The binder covers a largely hydrophobic surface of bacterial ATP phosphoribosyltransferase: a short, leucine-bearing helix and its flanking loops, bordered by polar and charged groups.

Target sequence: MSKKNTIRIAVPRGRILSELRLILKEINLLPDESLYDDNCRKLSFESNNSNIEFIKVRAFDVCTFVAFGAAQIGVAGSDIIEEFDYSEVYSPISLGIGRCRLSVAALKSLLKNEDPQMWSNIRVATKYPKITKEFFADKGVQVEAIKLNGSVELATKLLMCRRIVDLVSSGKTLKENGLVEVEKILDVESKLIVNRSAYKTDYSNIAKIISKFKKKKKD

Starting binder, a 92-residue minibinder: PSEDEIYAMLIKKSRVLLVKVLYIVDKDGVTEEDLKVVREKLEQAEPYLKELQRRRKKYKYSELQSYILDTFIEIYDELKAFLEREEERFRQ

The binder's first and third helices lie against target L154, K157, L158, L159 and M160. The end of the first helix meets the target loop around N149, and the following binder loop reaches target R58.

All structures and outcomes here are computed, and none of these binders has been made or measured. Each candidate carries one binder mutation and is compared with the working design, the best so far, which changes only when a mutation is kept.

## Candidate 1

What does F to A at position 72 do to the strength of the complex? It is predicted to weaken it greatly. Binder F72, on the third helix, rests against target L158. Alanine removes the ring, probably leaving a hollow, and the binder can no longer be placed reliably.

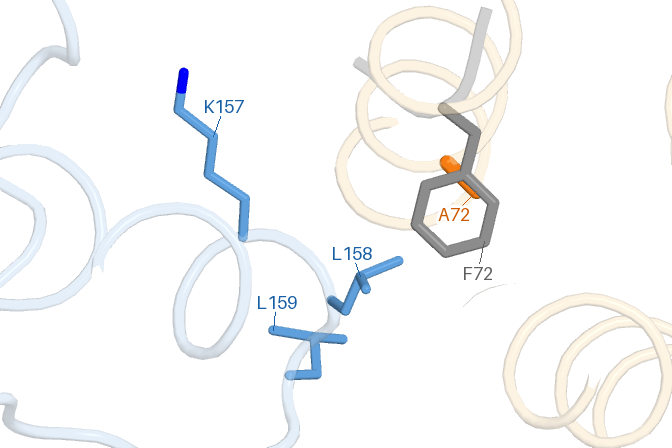
F to A at position 72, with the old side chain gray, the new one orange, and target K157, L158 and L159 blue. Throughout, dashed lines are the polar contacts of just the one model drawn; the discussion ignores those that don't recur across predictions.

## Candidate 2

Where does L to A at position 18 land relative to the working design? Far below it in predicted binding. Binder L18 meets target L158 from the first helix. Alanine is probably too short to reach, and no dependable bound arrangement emerges.

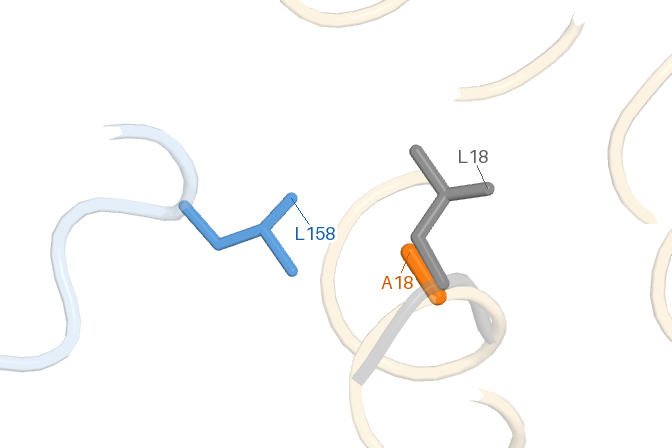
L to A at position 18, overlaid on the working design's pose beside target L158.

## Candidate 3

Would R to M at position 89 strengthen the binder's grip? No, predicted binding stays roughly where it is. Neither side chain makes lasting contact with the target from this far end of the third helix, which likely explains why losing the charge matters little.

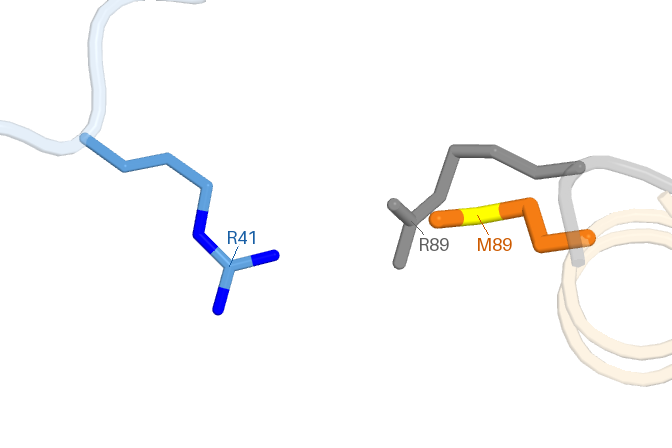
R to M at position 89, shown with target R41.

## Candidate 4

What does Y to F at position 23 do to the complex? Nothing notable to its computed strength. Binder Y23, on the first helix, lies against target L148 and M160. Phenylalanine keeps both and adds target I146, suggesting that the hydroxyl is dispensable.

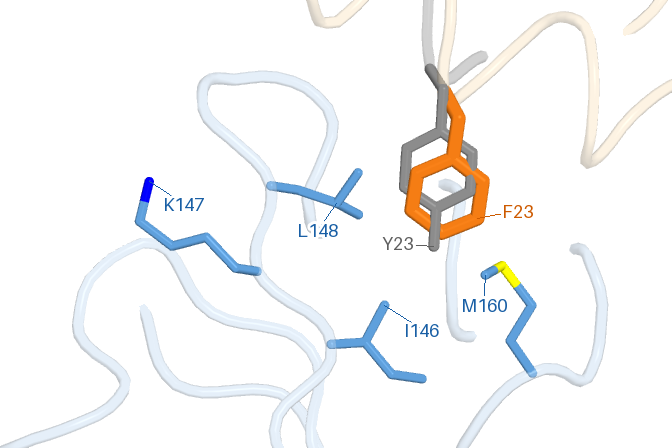
Y to F at position 23, with target I146, L148 and M160.

## Candidate 5

Where does L to Y at position 18 stand against the working design? Below it in predicted binding. A larger ring with a polar tip replaces the leucine touching target L158, and the binder's placement becomes uncertain. Tyrosine may fit this nonpolar spot poorly.

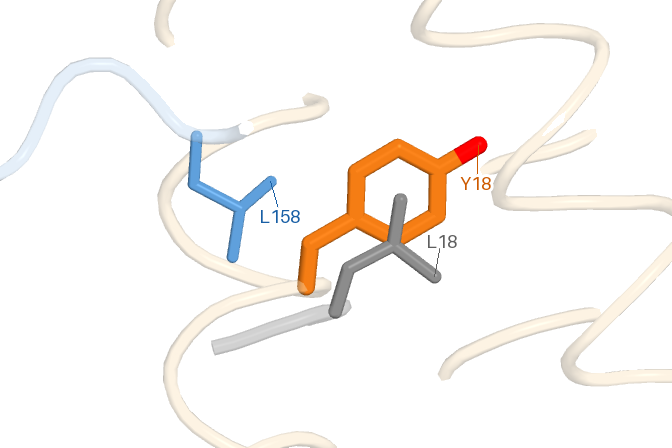
L to Y at position 18, beside target L158.

## Candidate 6

Would I to K at position 68 tighten the grip? No, modelled binding is about the same. Lysine preserves this third-helix position's contact with target L159, plausibly through its hydrocarbon stem. Binder I75 loses touch with target L154 at little apparent cost.

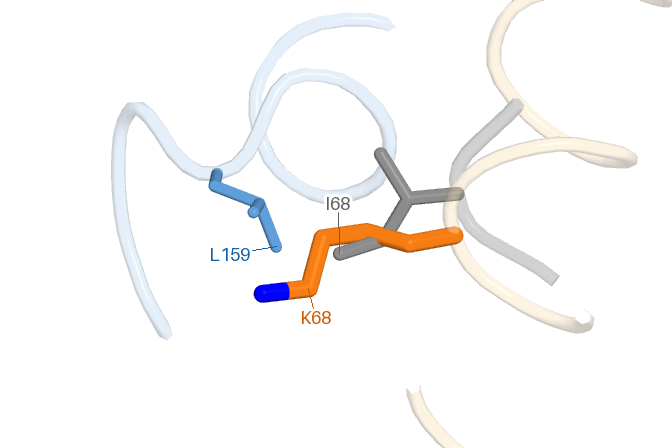
I to K at position 68, beside target L159.

## Candidate 7

What does D to G at position 26 do to binding? It weakens it sharply in the prediction. Binder D26 sits against target L148 and N149, hydrogen bonding to the backbone of N149 and G150 and, through its own backbone, to N149. With glycine, no convincing complex forms. It removes the carboxylate and may also loosen the end of the first helix.

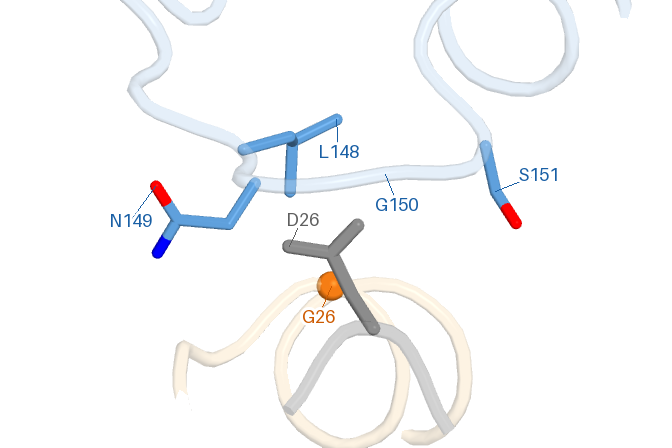
D to G at position 26, with target L148, N149, G150 and S151.

## Candidate 8

Where does L to W at position 18 land? Far below the working design in computed binding. Tryptophan's double ring is probably too bulky for the space where leucine meets target L158, and the binder finds no clear seat.

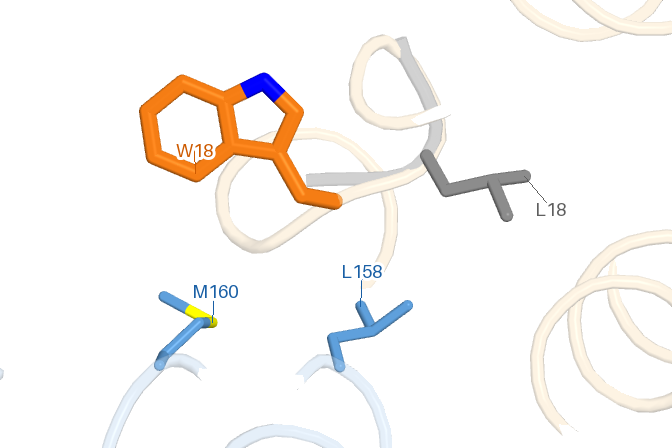
L to W at position 18, overlaid on the working design's pose beside target L158.

## Candidate 9

Would F to W at position 72 strengthen the hold? No, the predicted hold is much weaker. Phenylalanine's contact with target L158 gives way to an uncertain placement. Since alanine also fares badly, the site seems to need a particular size and shape.

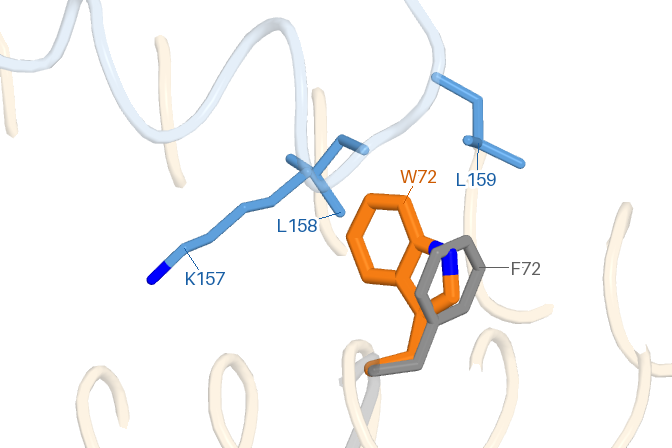
F to W at position 72, overlaid on the working design's pose with target K157, L158 and L159.

## Candidate 10

What does V to I at position 19 do to the strength of the complex? It is predicted to strengthen it. Both residues touch target L158 and M160 from the first helix. Isoleucine keeps valine's branching and adds a carbon, which may fill the space more snugly. The mutation joins the working design.

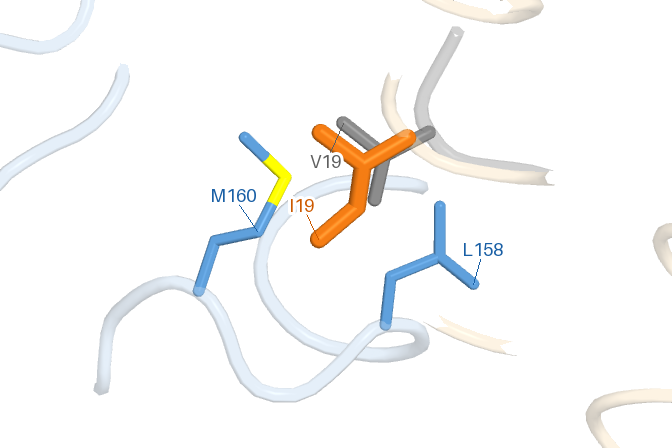
V to I at position 19, with target L158 and M160.

## Candidate 11

Where does R to E at position 15 rank? Far below the working design in predicted binding. Binder R15, on the first helix, hydrogen bonds to the backbone of target L158 and L159. Arginine can donate to backbone carbonyls and glutamate cannot, a likely reason that no trustworthy docking remains.

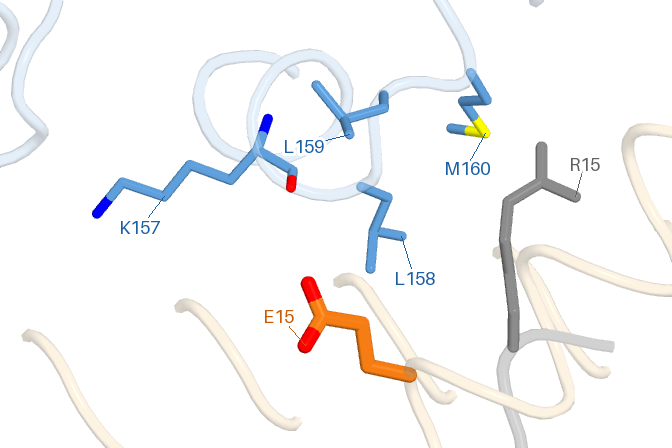
R to E at position 15, with target K157, L158, L159 and M160.

## Candidate 12

Would F to N at position 72 improve the grip? No, it is expected to weaken it severely. Small, polar asparagine seems a poor substitute for a ring covering target L158, and where the binder sits is left unresolved.

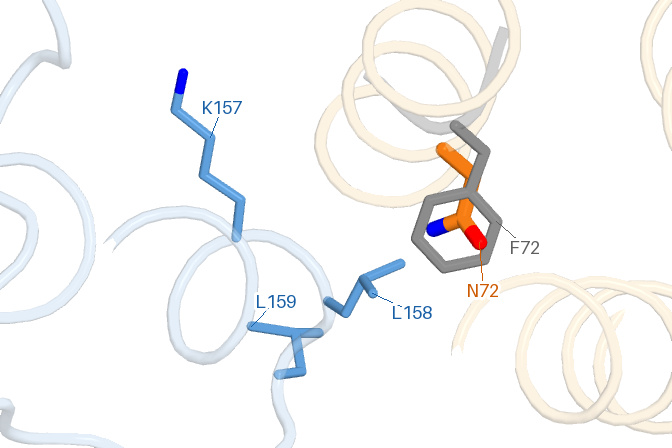
F to N at position 72, with target K157, L158 and L159.

## Candidate 13

What does I to M at position 19 do to the complex? Its computed strength falls steeply. Methionine still touches target L158 and M160, but binder L22 loses contact with L158. Binder R15 now leans on target L158 and gives up its backbone hydrogen bonds to L158 and L159. The longer side chain may be displacing its neighbors.

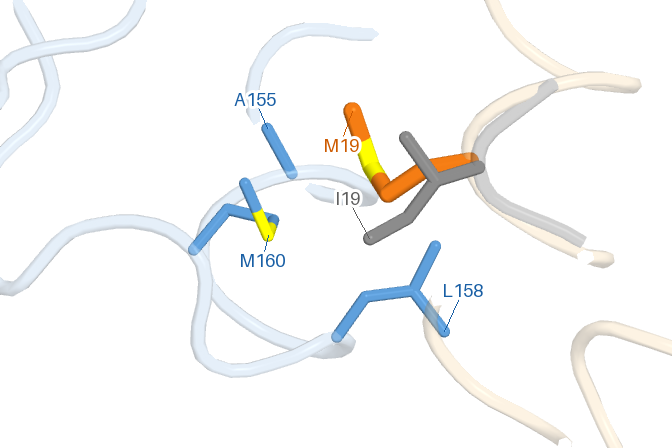
I to M at position 19, with target A155, L158 and M160.

## Candidate 14

Where does D to N at position 28 land relative to the working design? On par in predicted binding. This binder loop residue stays against target R58 while its salt bridge becomes a hydrogen bond, so a neutral polar partner appears sufficient. The working design retains aspartate.

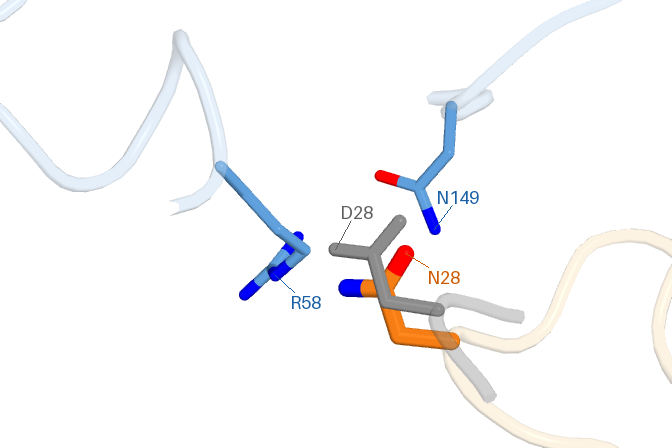
D to N at position 28, with target R58 and N149.

## Candidate 15

Would L to I at position 18 strengthen the grip? No, modelled binding is far weaker. Isoleucine touches target L158 as leucine does, so the contacts do not explain the drop. Branching closer to the backbone may spoil the fit.

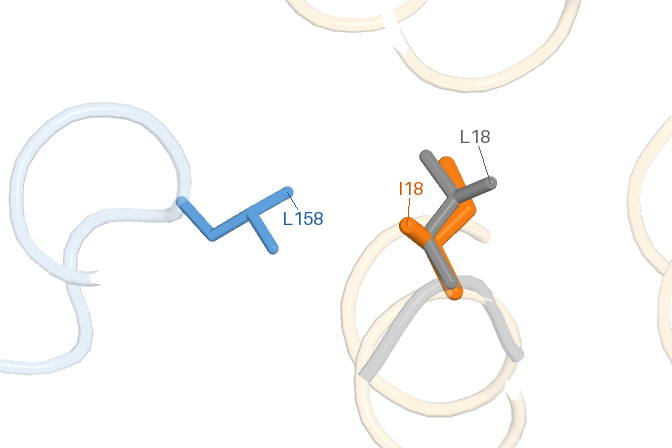
L to I at position 18, beside target L158.

## Candidate 16

What does Y to F at position 67 do to binding? The prediction is a stronger complex. Binder Y67, on the third helix, only grazes target L107 and S109. Phenylalanine settles against S109, and binder L22 gains contact with target A155. Shedding the hydroxyl may let the ring sit closer. The mutation is kept.

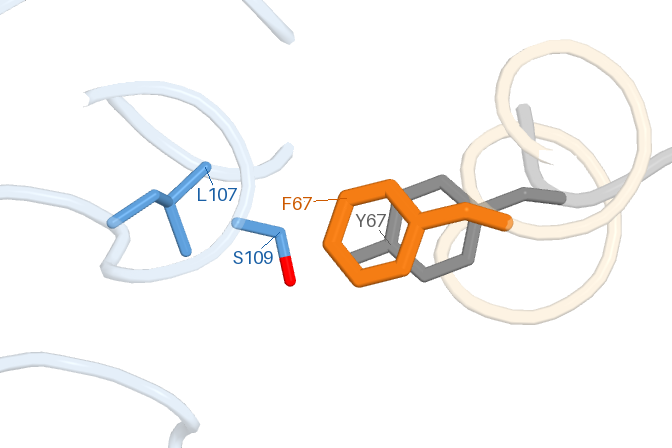
Y to F at position 67, with target L107 and S109.

## Candidate 17

Where does D to A at position 26 stand? Below the working design in computed binding. Alanine keeps contact with target L148 and a backbone hydrogen bond with N149, but loses aspartate's side-chain bonds to target N149, G150 and, in this working design, S151. That loss seems to outweigh new contacts from binder Y23 to target I146 and binder D28 to target N149.

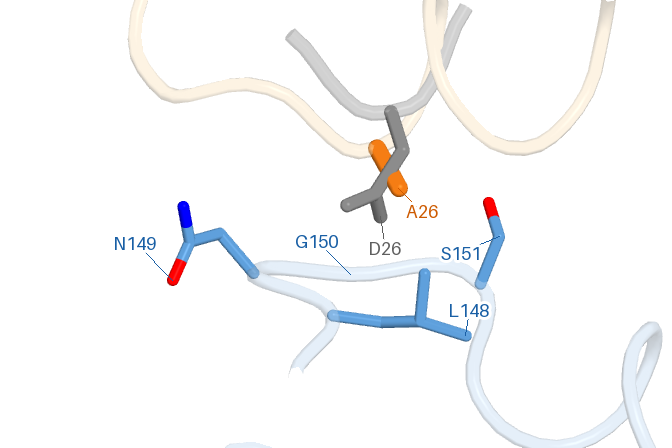
D to A at position 26, with target L148, N149, G150 and S151.

## Candidate 18

Would I to V at position 75 strengthen the grip? Yes, predicted binding improves, and the mutation is kept. Valine retains this third-helix position's contacts with target L154, K157 and L158. Binder F67 now reaches target L110 and binder F72 reaches target L159, suggesting that the smaller residue lets the helix draw closer. Binder E78 also nears target E153, a potentially repulsive pairing.

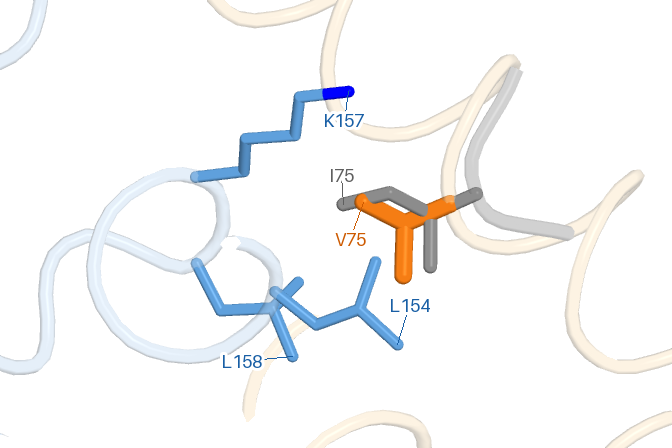
I to V at position 75, with target L154, K157 and L158.

## The resulting design

The best design combines V to I at position 19, Y to F at position 67 and I to V at position 75. Its predicted binding is far better than the starting binder's, and its interface is modelled with confidence.

Final sequence: PSEDEIYAMLIKKSRVLLIKVLYIVDKDGVTEEDLKVVREKLEQAEPYLKELQRRRKKYKYSELQSFILDTFIEVYDELKAFLEREEERFRQ

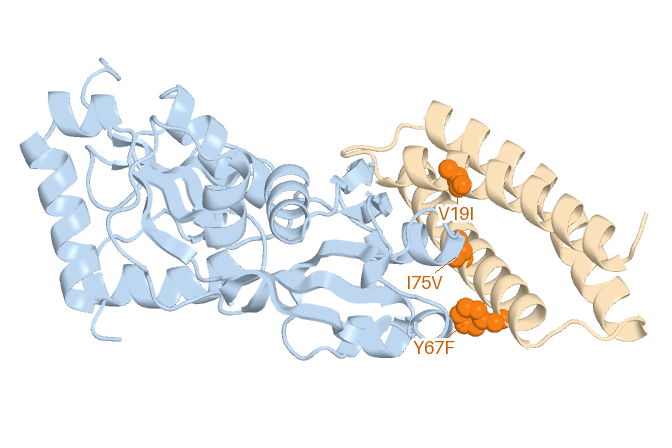
The whole final complex, with the target pale blue, the binder pale orange and side chains that differ from the start as orange spheres.

## What this target wants

The predictions favor closely fitted hydrophobic side chains around target L158: leucine at binder position 18, isoleucine at 19, phenylalanine at 72 and valine at 75. Phenylalanine at 67 extends the packing to target S109 and L110. They also favor hydrogen bonds to the target's loop backbones, from arginine at 15 and aspartate at 26.

There is more latitude elsewhere in the binder: position 23 accepts tyrosine or phenylalanine, 28 aspartate or asparagine, 68 isoleucine or lysine, and 89 arginine or methionine. The predictions argue against shrinking, enlarging or reshaping residues 18 and 72, placing methionine at 19, reversing the charge at 15, or cutting 26 back to alanine or glycine.